# Fitting an antibody to a DUF2283 protein

How do you grip a surface where acidic and basic side chains sit among nonpolar ones, spread over strands and loops? A binder must cover the oily patches while compensating the polar groups for the water they lose. Here an antibody Fv faces that problem on a DUF2283 domain-containing protein. Every structure and binding effect described is computed, with nothing measured.

The target sequence is: MEIEKTLKEVNELISHFIKMPETKMWIDYDREADVLYLSFKRPQRATDSEMLENGIILRYKGEELVGITVLNASKR

The starting antibody is: VH: QVQLVQSGAEVKKPGASVKVSCKASGYTFTDYLIHWVRQAPGQGLEWVGWINPKSGGTFYAQKFRGRVTMTRDTSISTAYMELSRLRSDDTAVYYCARGPIFQRHGYLDYWGRGTLVTVSS VL: QAVLTQPPSVSGAPGQRVTISCTGSSSDNVDYDSAHWYQQLPGTAPKLLIYGNNKRASGVPDRFSGSKSGTSASLAITGLQAEDEADYYCQSLESTRGIWVFGGGTQLTVL

Modelled complex:
Amino acid sequence: MEIEKTLKEVNELISHFIKMPETKMWIDYDREADVLYLSFKRPQRATDSEMLENGIILRYKGEELVGITVLNASKR
Amino acid sequence: QVQLVQSGAEVKKPGASVKVSCKASGYTFTDYLIHWVRQAPGQGLEWVGWINPKSGGTFYAQKFRGRVTMTRDTSISTAYMELSRLRSDDTAVYYCARGPIFQRHGYLDYWGRGTLVTVSS
Amino acid sequence: QAVLTQPPSVSGAPGQRVTISCTGSSSDNVDYDSAHWYQQLPGTAPKLLIYGNNKRASGVPDRFSGSKSGTSASLAITGLQAEDEADYYCQSLESTRGIWVFGGGTQLTVL
């Protein structure tokens, strides 16, 4: 593990995460699929979604946004 | 009238590659995803992936990543699926199907008639 | 793992009502969207019947209907006819990973 590289990436992420309205989130990255997905609650139990043109999927339970899925995450 | 016309049946040996075509007509080709779905003899439907004809962007089911390549030629409204390193269990009918890009539902509203790919030694 | 489970077969007599169930597997980070239903007549490509849980595709008679409750969806066919003998598939988008998932299919026999 390259600890210095990992810390650099973490430091670049901090300013973005603290601007999010959610204070708790889970982030999973599937390297084989190149899919990154954010969960704003667990369990999410999304029942509906909306896929945007840019390959982002907004995931809902009722009207509540419970997660975001990013397809082809490395190509952004 | 929406139509998806697929290329003819193929017979291949294990280890070869196959490229199936799907020509669209009756709608704006770049406004919809093209999905590929296969069906082995006597079996159910299995999703392979999609291509966005506008951008050329693709997304594949994990089982096929590394072996499948989807392309398109917008000048002739045609999508392609190439599957490499074929095995006998790749024997199936391969369908192309149209699906919405910007919708709350991931349904497949029009289907090609399918292309039989037989992999035998 | 995202799995949609259907009964392998159902049967009914002409004029009767049949239902076909479609149940999504339950596990962490596996969420299904609306259910969609396809009819596959022998030797043909699948055809969209129902989308968005309960909306009929163009040209589909109103004796075909769909519903969804929780992770279970149902296709109902009333006034069963001989030409309804076919395989039926449910399908959904598993939205966490962006995966299109088909059920295993149900063979409908009209007796």

Antibody residues are marked HC for heavy chain or LC for light chain, and unmarked residues belong to the target. Numbering runs sequentially along each chain. Each round makes one replacement in the template, meaning the best design so far.

## 1. HC F102→N

What happens when HC F102, in CDR-H3, trades its ring for asparagine's small amide?

The variant is predicted to bind better. Phenylalanine rests against L52 and E53. Asparagine stays against E53, hydrogen-bonds to its side chain and backbone, and pairs its own backbone with that of M51. Nearby, HC I101 gains contact with L52, and HC R104 forms a salt bridge with E63. This stretch of target seems to reward hydrogen-bonding partners. The variant becomes the template.

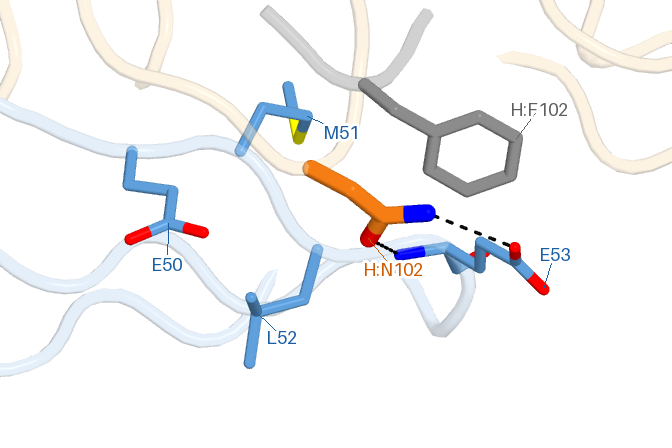
HC F102→N is shown with the old side chain in gray, the new one in orange, and target residues E50, M51, L52 and E53 in blue. The close-ups each come from a single predicted structure, whose polar contacts are dashed; only those that persist from model to model count as bonds in the text.

## 2. LC W100→L

Can leucine stand in for LC W100 in CDR-L3?

It is predicted to bind far worse. Tryptophan lies against M51, whereas the variant yields no reliable binding arrangement to inspect. Leucine is also hydrophobic, so the missing ingredient may be the ring's breadth. Tryptophan stays.

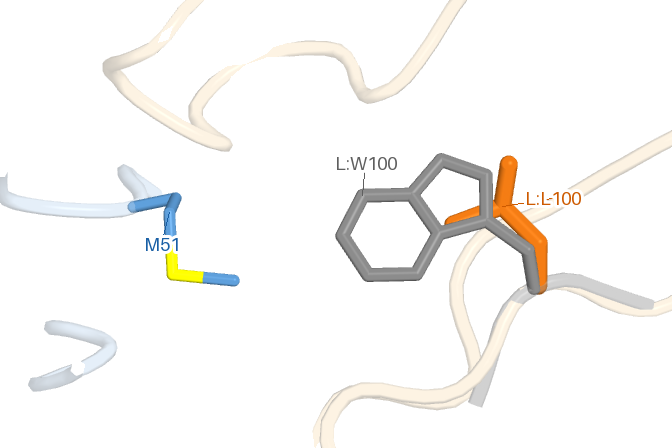
LC W100→L is shown near M51, with the variant laid onto the template's pose.

## 3. HC G57→M

HC G57 in CDR-H2 has no side chain, so what does methionine do there?

The replacement is predicted to be beneficial and is carried forward. Glycine has no lasting contact with the target, but methionine reaches N54 in a target loop. That added surface plausibly outweighs the loss of packing between HC N102 and E53.

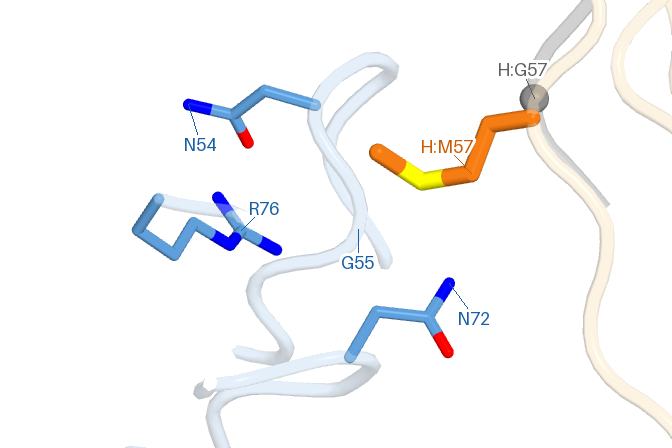
HC G57→M is shown with N54, G55, N72 and R76.

## 4. HC I101→Q

How does polar glutamine fare in place of HC I101 in CDR-H3?

This design is predicted to bind more weakly. Isoleucine fits against M51, L52 and E53, while glutamine only grazes M51 and E53. HC R104 gains contact with E50 but loses its bridge to E63, and M51 loses both HC L33 and its backbone bond to HC N102. Isoleucine, which is retained, may help seat the whole loop.

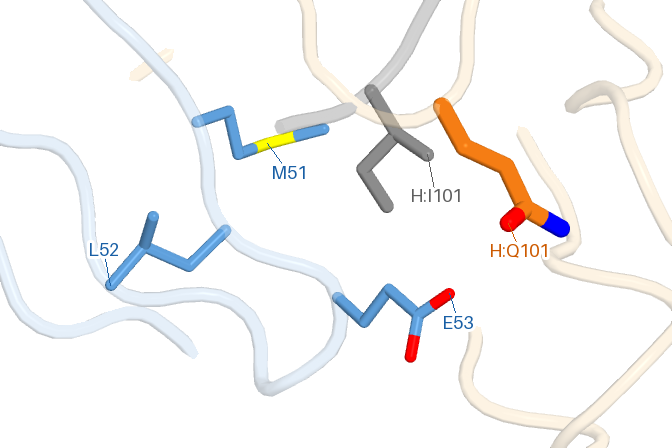
HC I101→Q appears beside M51, L52 and E53.

## 5. LC D33→Q

What if LC D33 in CDR-L1 becomes the longer, uncharged glutamine?

The change is predicted to be strongly deleterious and is dropped. Aspartate touches D48, uncomfortably close for two negative charges, but also hydrogen-bonds to S49. The variant cannot be placed on the target with confidence, so the cause is uncertain. Perhaps the short side chain's fit matters more than the repulsion.

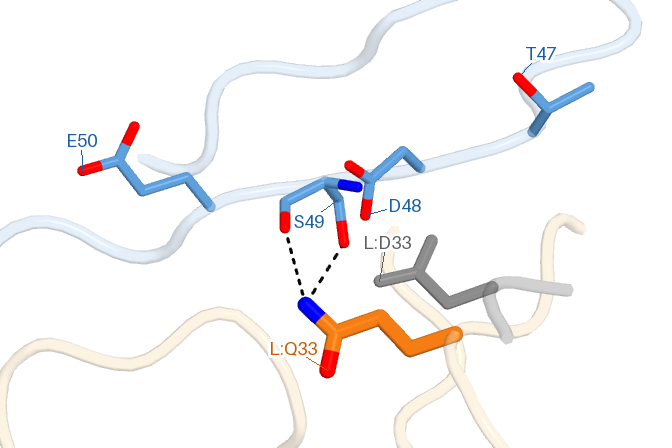
LC D33→Q is drawn with T47, D48, S49 and E50.

## 6. LC S95→Y

What comes of enlarging LC S95, in CDR-L3, to tyrosine?

The antibody is predicted to bind much more weakly. Serine hydrogen-bonds to R59 and, through its backbone, to T69. Tyrosine gives up the R59 bond but touches Y37, S49, I57 and R59 and bonds to the D48 backbone. Meanwhile LC N29 loses Y37, and LC D31 loses its R45 contact and its bond to the A46 backbone. The ring apparently earns its contacts by displacing CDR-L1. Serine remains.

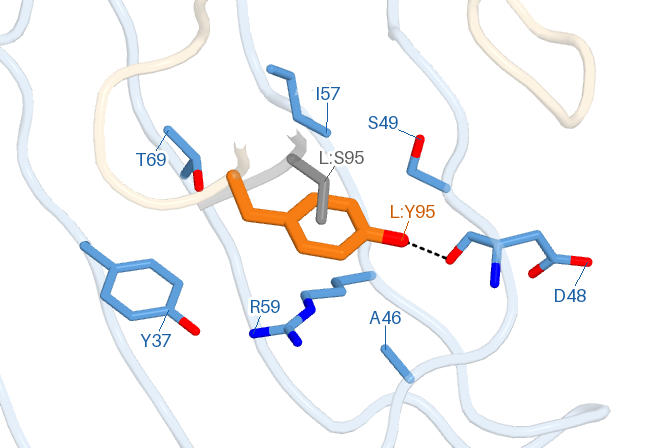
LC S95→Y is shown among Y37, A46, D48, S49, I57, R59 and T69.

## 7. HC R104→S

How does the design respond when HC R104 in CDR-H3 shrinks to serine?

It is predicted to bind far worse, so arginine stays. Arginine lies against D48 and Y60, forms salt bridges with D48 and E63, and bonds to the G62 backbone. Serine reaches only D48, touching it and bonding to its backbone. HC I101 also loses L52, and HC N102 its backbone bond to M51. Length and positive charge both seem useful on this acidic patch.

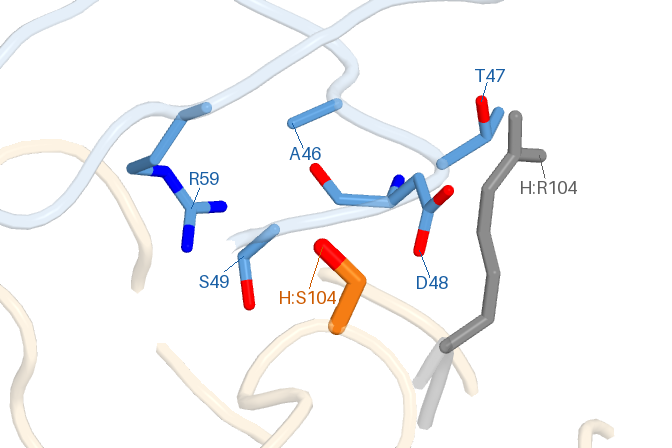
HC R104→S is shown with A46, T47, D48, S49 and R59, the old binder laid onto the new pose.

## 8. HC G106→N

Further along CDR-H3, what does asparagine do in place of HC G106?

The result is predicted to bind more tightly and becomes the template. Where glycine makes no persistent contact, asparagine hydrogen-bonds to the S49 backbone. HC R65 gains a bond to the A33 backbone, and the close approach of charges between LC D33 and D48 disappears. Any of these could contribute.

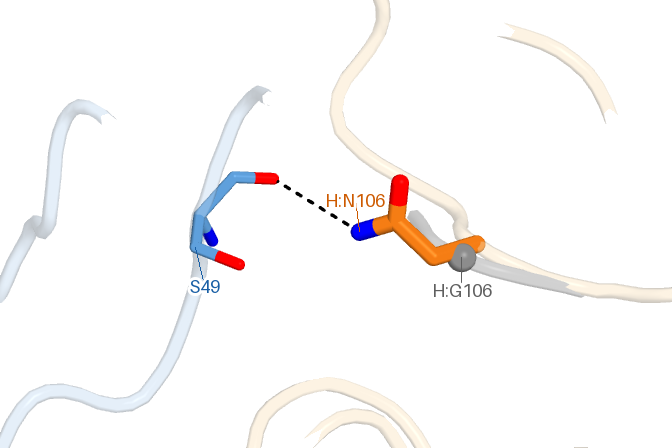
HC G106→N appears next to S49.

## 9. HC Q103→L

Does leucine suit the CDR-H3 position held by HC Q103?

Here it is predicted to be strongly deleterious and is set aside. Glutamine only brushes S49, E50 and M51, yet the variant gives no dependable model of the complex. Such faint contacts do not explain so large an effect.

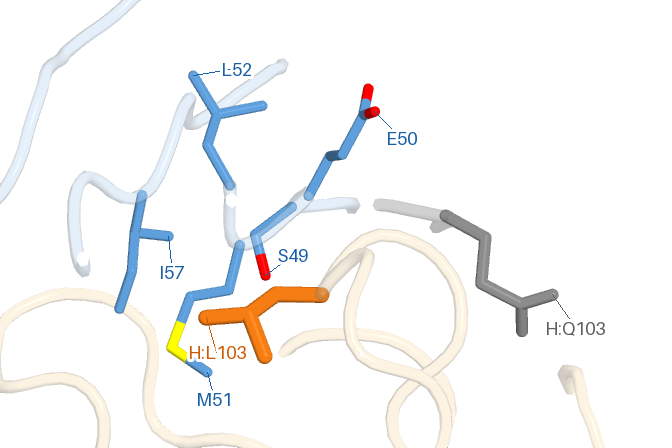
HC Q103→L is laid onto the template's pose near S49, E50, M51, L52 and I57.

## 10. HC Q103→K

And what about lysine at the same position?

Lysine is predicted to be neutral, leaving the template unchanged. Like glutamine, it skims S49, E50 and M51, and it forms no steady salt bridge. Taken together, the two replacements suggest that a flexible side chain with a polar tip suits this position better than a branched, oily one.

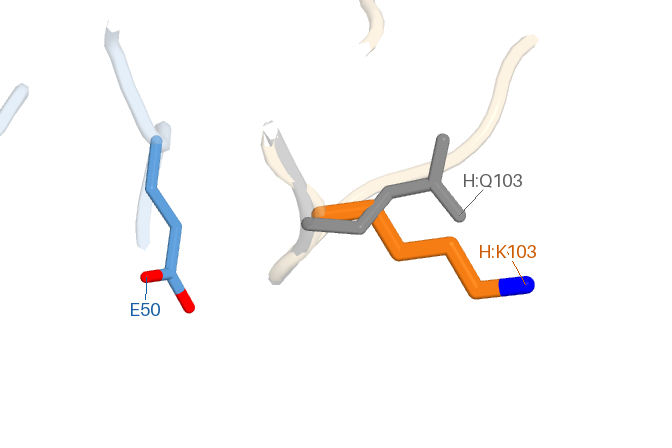
HC Q103→K is drawn with E50.

## 11. HC W50→R

What follows when HC W50 in CDR-H2 becomes arginine, also large but charged?

The variant is predicted to bind much worse and is discarded. Tryptophan presses against M51, whereas arginine hardly meets M51 or L71. HC L33 loses M51 too, and the salt bridge from LC R97 to D30 breaks. A charged group is probably a poor cover for this nonpolar patch.

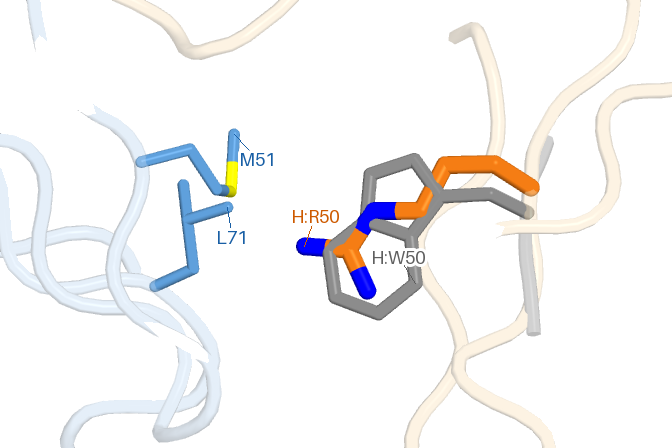
HC W50→R is shown with M51 and L71.

## 12. LC T96→Y

How does tyrosine compare with LC T96 in CDR-L3?

It is predicted to bind worse, and threonine is kept. Both residues touch Y37 and bond through their backbone to T69, but tyrosine merely leans on R59 where threonine hydrogen-bonds to it. Heavy-chain hydrogen bonds to E32, A33 and E53 also go, suggesting that the bulk shifts the wider interface.

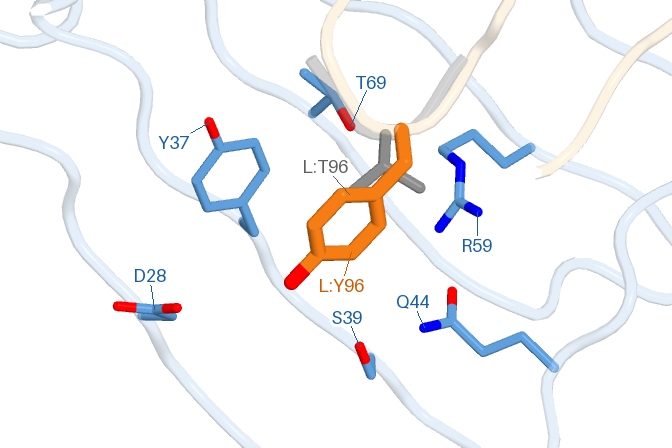
LC T96→Y appears among D28, Y37, S39, Q44, R59 and T69.

## 13. LC R97→F

Next door, what happens if LC R97 becomes phenylalanine?

The design is predicted to bind about as well as the template, which keeps arginine. Phenylalanine preserves the packing against Y37 but gives up the hydrogen bond to it and the salt bridge with D30. Those polar links appear dispensable when a ring covers Y37.

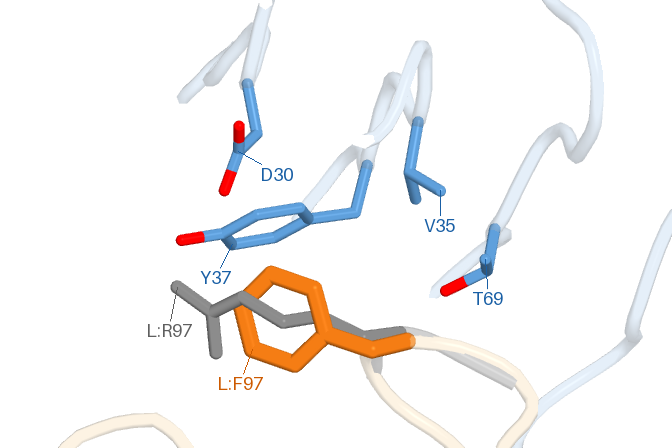
LC R97→F is shown with D30, V35, Y37 and T69.

## 14. HC W50→Y

Back in CDR-H2, can another aromatic residue, tyrosine, take over from HC W50?

This replacement is predicted to be deleterious, though less so than arginine. Tyrosine contacts M51 and adds L71, but again HC L33 loses M51 and the links to A33 and D30 disappear. Tryptophan stays, its larger ring perhaps better shaped to enclose M51 alongside its neighbours.

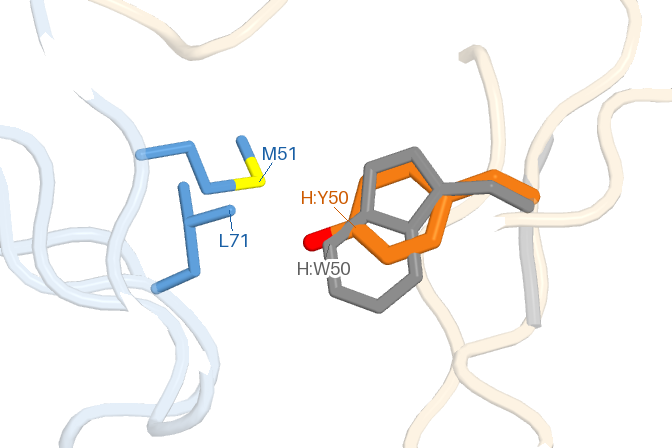
HC W50→Y is drawn beside M51 and L71.

## 15. LC T96→D

What does a negative charge do when aspartate replaces LC T96 in CDR-L3?

The variant is predicted to bind more weakly and is not kept. Aspartate holds on to Y37 and T69 and turns the hydrogen bond with R59 into a salt bridge. HC R65 loses its bond to A33, but that also happens in the neutral round 13. The contacts offer no clear explanation, although stripping water from a carboxylate may cost more than the bridge repays.

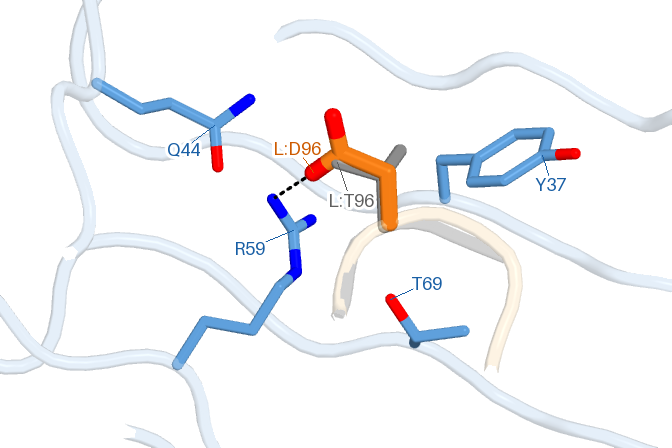
LC T96→D is shown with Y37, Q44, R59 and T69.

## 16. LC N29→R

In CDR-L1, what is the effect of replacing LC N29 with arginine?

Predicted binding is essentially unchanged, and the template stands. Asparagine's contact with Y37 gives way to a salt bridge with D28, while LC T96 loses its hydrogen bond to R59. The gain and losses may cancel.

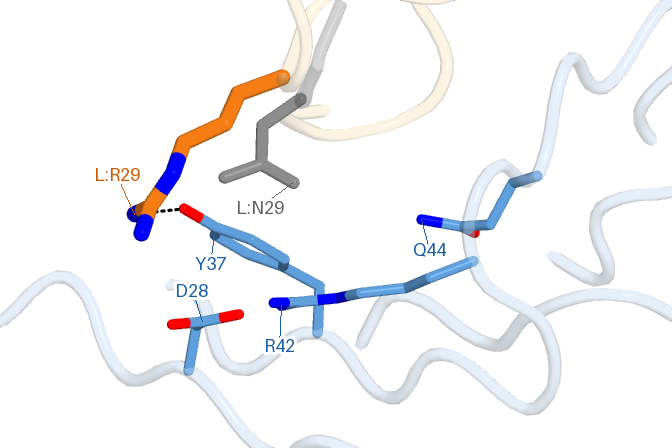
LC N29→R appears with D28, Y37, R42 and Q44.

## 17. HC K54→D

What if aspartate reverses the charge of HC K54 in CDR-H2?

The reversal is predicted to be neutral, and lysine is retained. Lysine touches E53 and forms a salt bridge with it, while aspartate has no regular target partner. Bonds elsewhere to A33, E53 and D30 vanish too. The contacts do not explain this tolerance, though salt bridges exposed to water often contribute little.

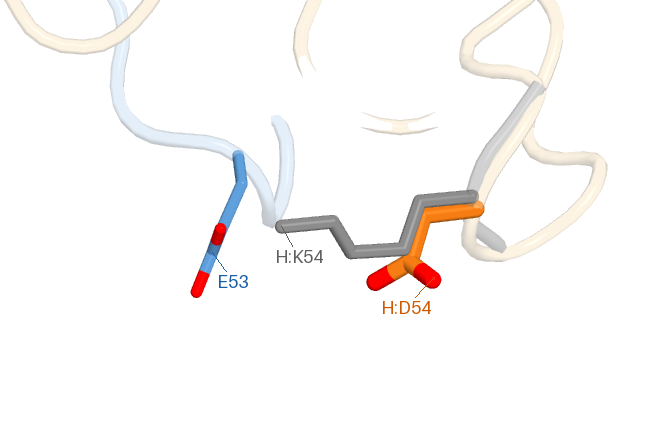
HC K54→D is drawn with E53.

## 18. HC I101→L

Does it matter if HC I101 in CDR-H3 becomes its isomer, leucine?

The two are predicted to bind about equally, so isoleucine stays. Leucine keeps M51 and E53 but loses L52. HC N106 gains a hydrogen bond to S49 as HC N102 loses one to E53. Compared with glutamine in round 4, this suggests that nonpolar character counts for more than exact branching.

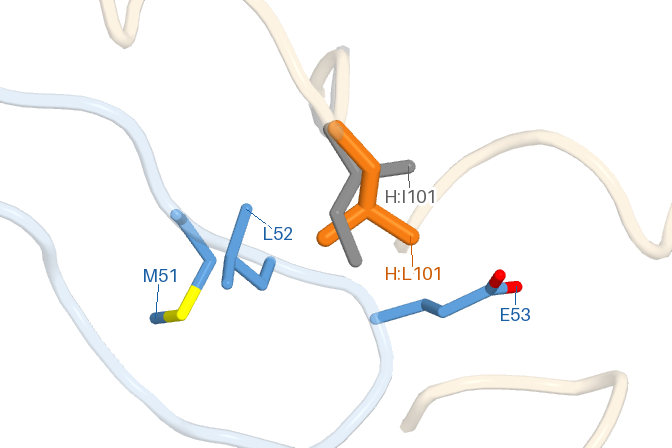
HC I101→L is shown beside M51, L52 and E53.

## What this target wants

The best design carries HC F102→N, HC G57→M and HC G106→N. It is predicted to bind far better than the starting antibody, with moderate confidence in the modelled interface.

Its sequence is: VH: QVQLVQSGAEVKKPGASVKVSCKASGYTFTDYLIHWVRQAPGQGLEWVGWINPKSGMTFYAQKFRGRVTMTRDTSISTAYMELSRLRSDDTAVYYCARGPINQRHNYLDYWGRGTLVTVSS VL: QAVLTQPPSVSGAPGQRVTISCTGSSSDNVDYDSAHWYQQLPGTAPKLLIYGNNKRASGVPDRFSGSKSGTSASLAITGLQAEDEADYYCQSLESTRGIWVFGGGTQLTVL

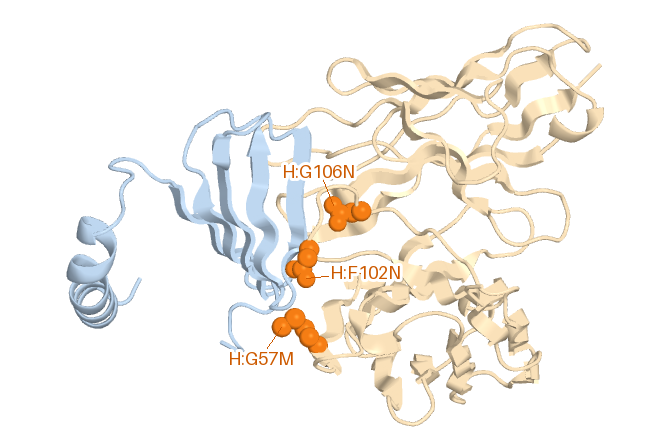
The whole final complex shows the target in pale blue, the binder in pale orange, and side chains that differ from the start as orange spheres.

The predictions favor a nonpolar enclosure for M51, made of HC L33, HC W50, LC W100 and either isoleucine or leucine at HC 101. Methionine at HC 57 extends the contact to N54 and G55. Beside this core, they favor asparagines at HC 102 and HC 106, which bond to the target backbone from S49 to E53, and a flexible polar residue at HC 103. HC R104 supplies the reach and charge for D48, Y60 and E63. Compact polar residues suit the light chain, with LC D33 facing S49, and LC S95 and LC T96 facing R59 and T69.

The computed outcomes argue against shrinking either tryptophan, putting polar groups into the M51 enclosure, shortening HC R104, placing leucine at HC 103, or enlarging those compact light-chain residues. LC 29, LC 97 and HC 54 tolerate the replacements tried. An extra salt bridge is no guarantee, as LC T96→D shows: the predictions favor new contacts that leave the surrounding fit largely intact.